Q: How can a small protein grip a site where exposed aromatic rings lie among charged side chains? That is the problem posed by a DUF2141 domain-containing protein from Cyanophyceae.

The target sequence, possibly one domain of the protein, is: MSDIFITIRNQEGYAMASHQGTLFVAIIQQDGTLISQKPVNWRWADAQFPDLPPGQYTAIAFHESVNPPETSQDVTLGANELLEVRFIYLEPEQQLLDIRIREFPLDL

The starting minibinder is: HLSKKEIRKVGYEFLKKYFPDISEEDINMILNGNPGLISVKLKWKIKKTLKEAAKTNEEYRELYEFLFD

A model of the two together, with the target as the first chain:
């Protein structure tokens, strides 16, 4: 079993504060079936999706205050790993800059 | 129940005890700042360790709620 973290960051890697608008994220199966949708934690600017089977998923960020307000990224989740899907926004421009994926093997 | 100052002191002591190699910068980011620079793996380890320790320690339970609720 594995975990996905979706993180929201500015161009300097800080958790991106939201002063307006709704900020939440979702994980769906690649066939479009919704697994879960969660608000982003205000302190960490992330959401954790624990105990997922290995497989194909789509990570989605809904951020009303940026352009585009909805963005997705297809990912492959391996076994016994922690997968970060990081949505990076230029805070001055309120615009999506990049999406980066990092894999961390879980310690045993 | 603990004040914010007291919770941050408990947090500092917890992090030094269970994560002795953690940097002062990371501690400050976690307790006082914007923790975006903290890796998700470190966050995952902290959350797991604190959740377990909080089962038998009321101050750690309050710390858990402060950090993760």

A: It has to cover the rings while leaving the charges access to water or partners. Every structure and outcome here is a computed prediction, not a measurement. The binder's loop at 34–38 lies across target Y14, R43 and W44, its third helix covers target F5, L82 and F104, and its fourth helix also meets target R43 and W44. Each design is compared with its parent, the best design so far.

Q: What happens with L31I, G36S, L67Y and D69E?

A: Binder L31 and D69 graze target R43 and N41 respectively, while the backbones of G36 and L67 hydrogen-bond to target R9 and W44. The design ranks about the same, so the parent stays. Both backbone bonds survive, Y67 rests on target R43, and S36 bonds to the target A15 backbone as binder N34 loses its bond there. Gains and losses may cancel.

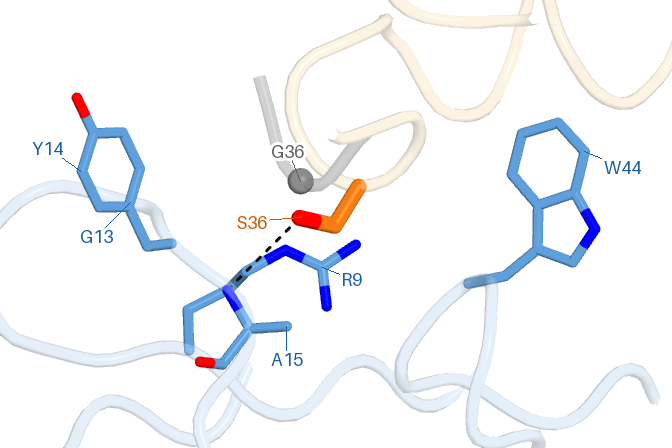
Binder G36S, with the old residue gray and the new one orange, is shown near target R9, Y14 and A15 in blue. In every panel, a dashed line is a polar contact in that particular model; the description keeps to bonds found in a majority of the models.

Q: What about P35I with K43W?

A: P35, in the binder's loop, sits against target R43 and W44. K43, in the third helix, lies on target F5 and W44 and forms a salt bridge with target D46. The pair ranks far worse and is dropped. No reliable bound structure emerges, so the cause is unclear.

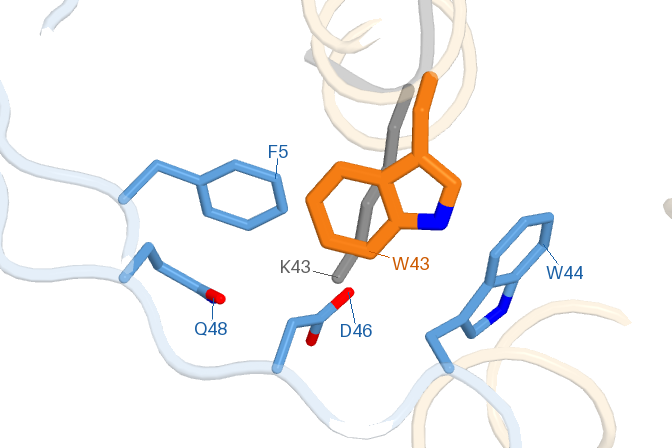
Binder K43W is shown with target F5, W44 and D46.

Q: And F66H alone, in the fourth helix?

A: Binder F66 leans on target R43. Predicted binding is essentially unchanged, and the parent is kept. Histidine retains the contact and adds a hydrogen bond to that arginine, suggesting that either flat ring can serve.

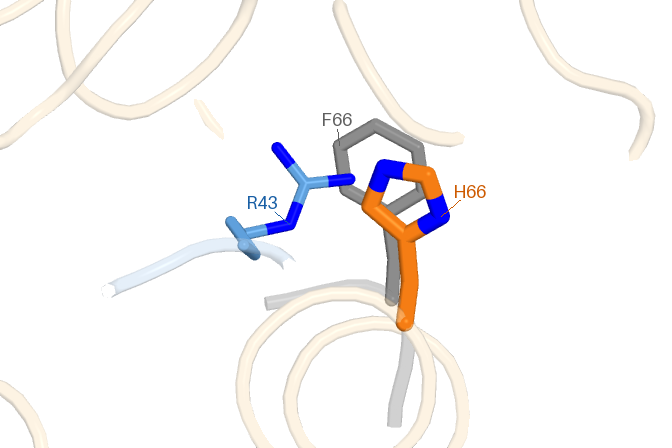
Binder F66H is shown beside target R43.

Q: How do M29Q, G36S, L37E and F68I fare?

A: Binder M29 has no lasting contact, G36 bonds to target R9, L37 covers target G13 and Y14, and F68 meets target W44. This design ranks worse and is set aside. Its placement is uncertain, though charging one nonpolar contact and shrinking another could weaken the packing.

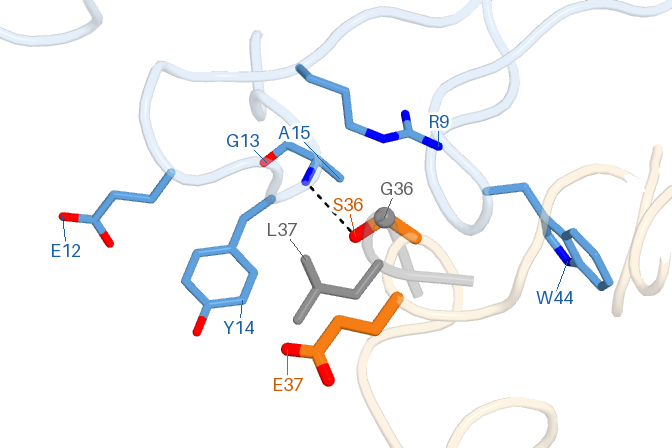
Binder G36S and L37E are shown with target R9, E12, G13 and Y14.

Q: What comes of N34E, P35W, K43M and F66R?

A: Binder N34 touches target Y14 and bonds to the target A15 backbone, while P35, K43 and F66 surround target R43 and W44. The set is predicted to impair binding severely and is discarded. With no dependable model of the complex, no single substitution can be blamed.

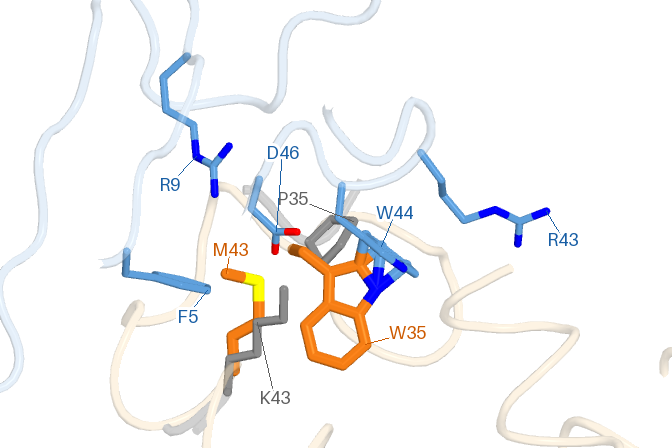
Binder K43M and P35W are shown with target F5, R43, W44 and D46.

Q: And P35L, V40S, K43R and F68I?

A: Binder P35, K43 and F68 all touch target W44, and V40, in the third helix, nestles among target F5, L82, E84 and F104. The design ranks far worse, leaving the parent in place. How it would dock is unresolved, but it alters the contacts with both nonpolar patches at once.

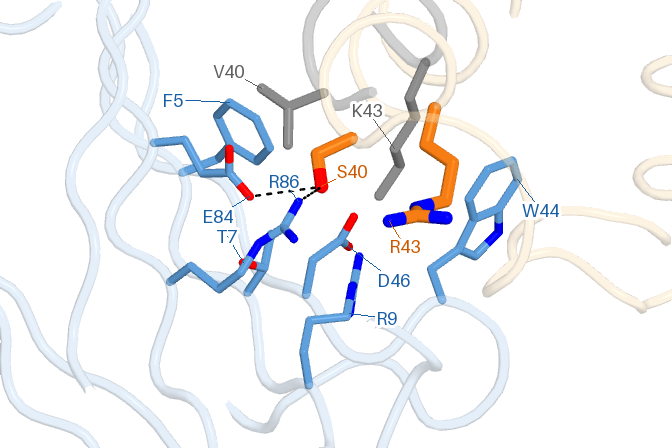
Binder V40S and K43R are shown with target F5, W44, D46 and E84.

Q: What does K41Y do?

A: Binder K41, in the third helix, lies on target F104, bonds to the target P105 backbone and forms a salt bridge with target D107. The substitution is predicted to improve binding, and this design becomes the parent. Tyrosine keeps only the contact with target F104. Ring against ring may be worth more than the lysine's polar links, for which water competes.

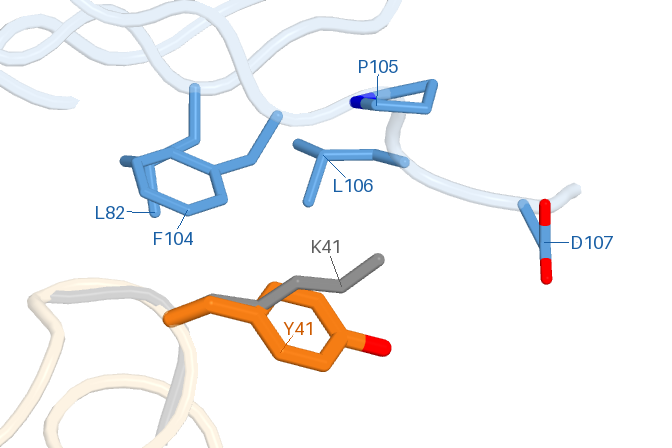
Binder K41Y is shown with target F104, P105 and D107.

Q: How about L31Q, P35I, L37N and L67F?

A: Binder L31 brushes target R43, P35 meets target R43 and W44, L37 covers target G13 and Y14, and the L67 backbone bonds to target W44. The result ranks far worse and is not kept. F67 gains contact with target R43 and N37 bonds to target Y14, but binder positions 34, 35 and 37 lose target A15, R43 and G13 respectively. The loop may fit less closely.

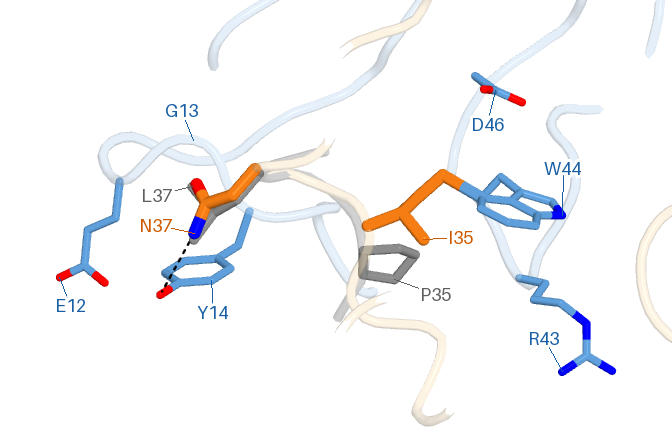
Binder L37N and P35I are shown with target G13, Y14, R43 and W44.

Q: What follows from G36Y, Y41V, K43M and F68N?

A: In the parent, G36 bonds to target R9, Y41 rests on target F104, and K43 and F68 flank target W44, with K43 also pairing with target D46. Predicted binding is greatly impaired, so the parent stands. No trustworthy arrangement is found; crowding in the loop and the loss of aromatic contacts are both possible causes.

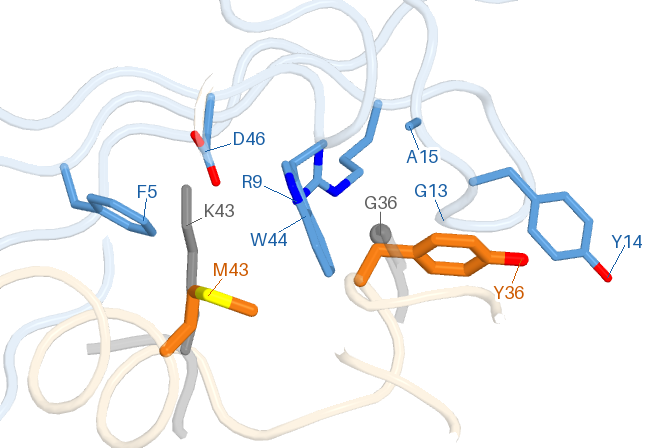
Binder G36Y and K43M are shown with target R9, Y14, W44 and D46.

Q: And Y41H by itself?

A: Binder Y41 lies against target F104. Histidine ranks about level with it, and tyrosine stays. H41 keeps that contact and bonds to the target P105 backbone, while binder N34 loses target A15 and V40 loses target L82. A ring beside target F104 seems to be the useful common feature.

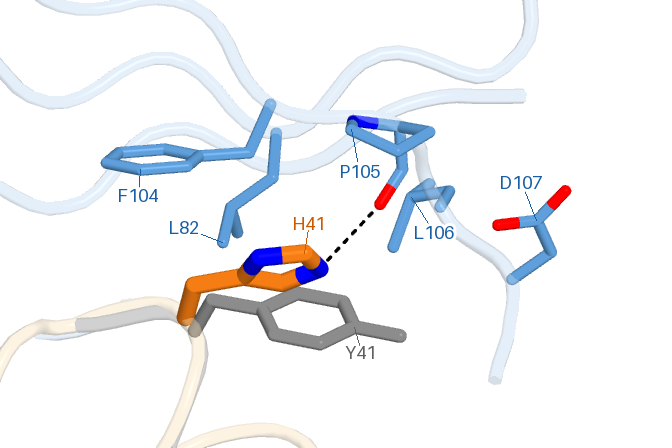
Binder Y41H is shown with target L82, F104 and P105.

Q: What does P35D do alone?

A: Binder P35 sits against target R43 and W44. Aspartate ranks far worse and is rejected. It still touches both, but forms no salt bridge with the arginine, and binder N34 stops packing against target A15. Proline restricts the backbone, so it may hold the loop in shape, and a carboxylate may also be costly to shield from water here.

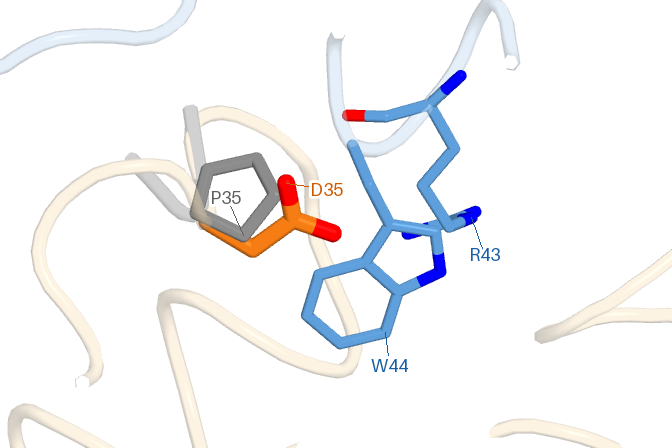
Binder P35D is shown beside target R43 and W44.

Q: What about V40S with F68W?

A: Binder V40 sits among target F5, L82, E84 and F104, and F68 touches target W44. Together the substitutions are predicted to impair binding sharply, and neither is kept. The binder cannot be placed with confidence. Serine may be too small and polar for its patch, or tryptophan too bulky for its own.

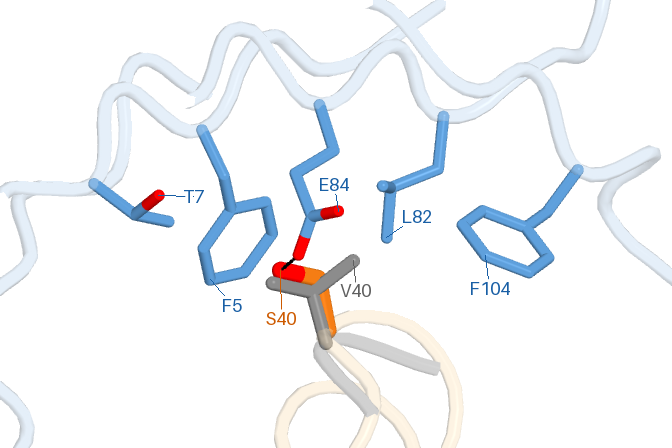
Binder V40S is shown with target F5, L82, E84 and F104.

Q: And P35M?

A: This again replaces the proline against target R43 and W44. It ranks worse, so proline remains. Methionine reaches only target W44, which binder I30 no longer touches. Since a nonpolar replacement also falls short, proline's shape probably matters as well as its lack of charge.

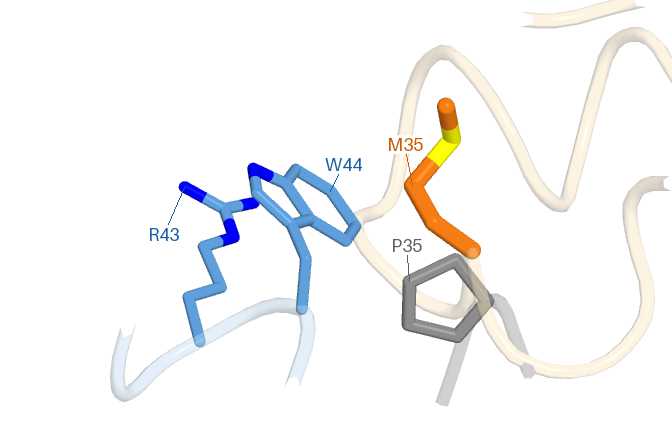
Binder P35M is shown beside target R43 and W44.

Q: How do I30F and K43H fare?

A: Binder I30, in the second helix, touches target W44, as does K43 alongside its salt bridge to target D46. The design ranks worse and is dropped. Both new rings meet target W44, and H43 hydrogen-bonds to target D46, but binder G36, I38 and V40 lose target R9, W44 and F104 respectively. The rings may nudge their neighbours out of position.

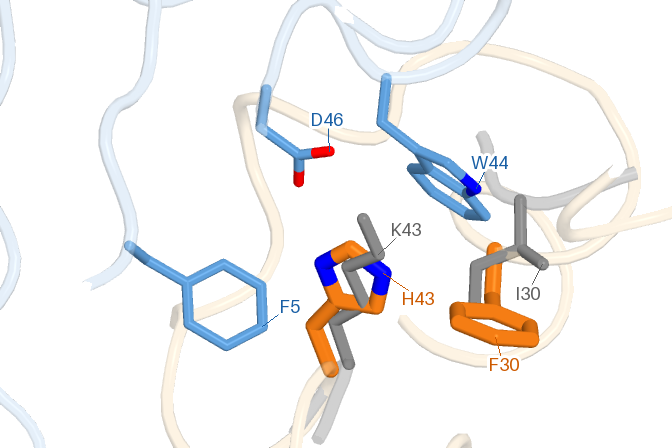
Binder K43H and I30F are shown with target F5, W44 and D46.

Q: What happens with K43E and T56K, both in the third helix?

A: Binder K43 lies on target W44 and pairs with target D46, while T56 has no regular contact. This design ranks better and becomes the parent. E43 lies against target F5 and W44, K56 stays off the interface, and the binder F68 backbone gains a bond to target N41. Glutamate near target D46 should be repelled, so the contacts explain the gain poorly. The salt bridge appears dispensable, but neither substitution can take the credit alone.

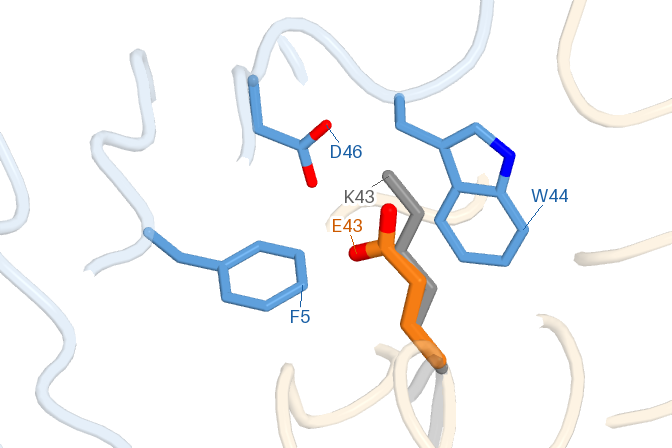
Binder K43E is shown with target F5, W44 and D46.

Q: And N32Y, K45E, E59D and Y64F?

A: These positions lie in the binder's second, third and fourth helices, and none consistently touches the target. The set is predicted to improve binding and is carried forward as the parent. The new residues make no lasting target contacts either. An effect on the binder's fold or overall charge is possible, but the interface offers no explanation.

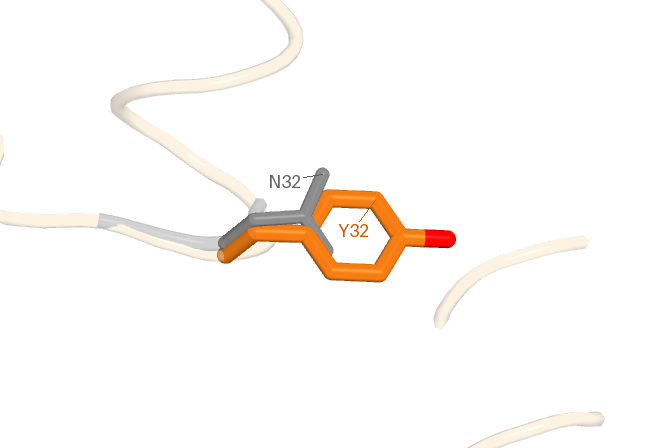
Binder N32Y is shown with no target residue near enough to draw.

Q: What about L31E with F66W?

A: Binder L31 skims target R43, while F66 lies against it and now also bonds to it through the backbone. The pair ranks worse, and the parent is retained. W66 preserves both interactions and E31 makes no stable contact, so there is no new salt bridge and no evident cause for the decline.

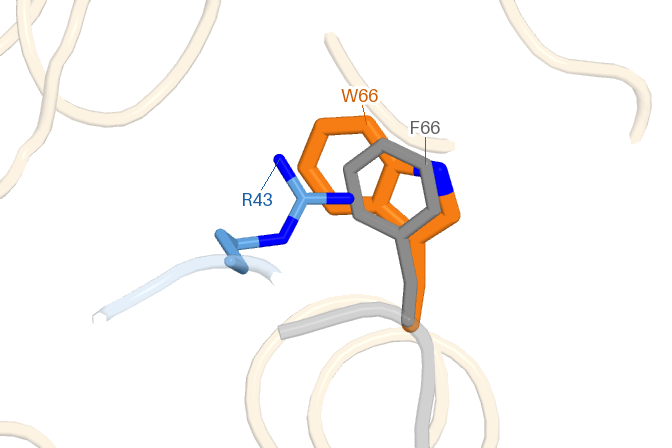
Binder F66W is shown beside target R43.

Q: How do E43F and W44F fare?

A: Binder E43 touches target F5 and W44. The binder's own W44, in the third helix, covers target F5, L82 and L106 and hydrogen-bonds to target D3. The design ranks far worse and is not adopted. It yields no reliable complex. Phenylalanine lacks tryptophan's breadth and ring NH, but either substitution could be responsible.

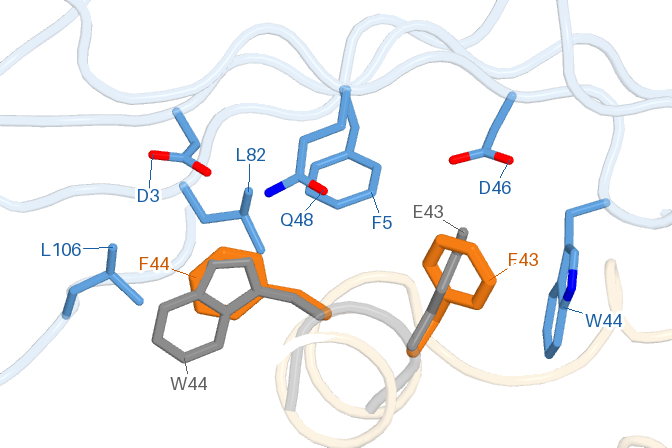
Binder W44F and E43F are shown with target D3, F5, W44, L82 and L106.

Q: Which design is best overall?

A: It is the one carrying K41Y, K43E, T56K, N32Y, K45E, E59D and Y64F, which ranks far better than the start and has a confidently predicted interface.

Its sequence is: HLSKKEIRKVGYEFLKKYFPDISEEDINMILYGNPGLISVYLEWEIKKTLKEAAKKNEDYRELFEFLFD

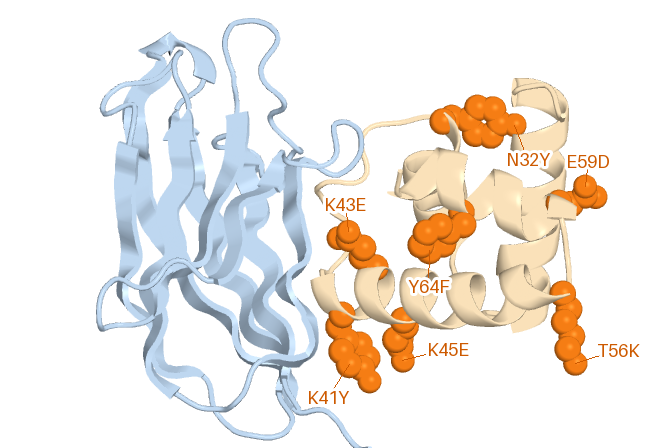
The whole complex is shown with the target pale blue, the binder pale orange and side chains that differ from the start as orange spheres.

Q: What does this target want from a binder?

A: The predictions favor close packing around its aromatic rings. Binder I30, P35, I38 and F68 surround target W44, while N34, G36 and L37 fit the loop against target A15, R9 and Y14. Proline at 35 has the clearest support, since both single replacements rank worse.

On the patch around target F5, L82 and F104, they favor a ring at binder 41, tyrosine or histidine. They also favor keeping compact, nonpolar V40 and broad W44 in the binder, though that evidence comes from combined substitutions. Binder 43 packs against target W44 without needing a positive charge, and binder 66 can offer phenylalanine or histidine to target R43.

The predictions argue against replacing the loop proline and, more tentatively, against making binder 37 or 40 polar or putting a ring at binder 43.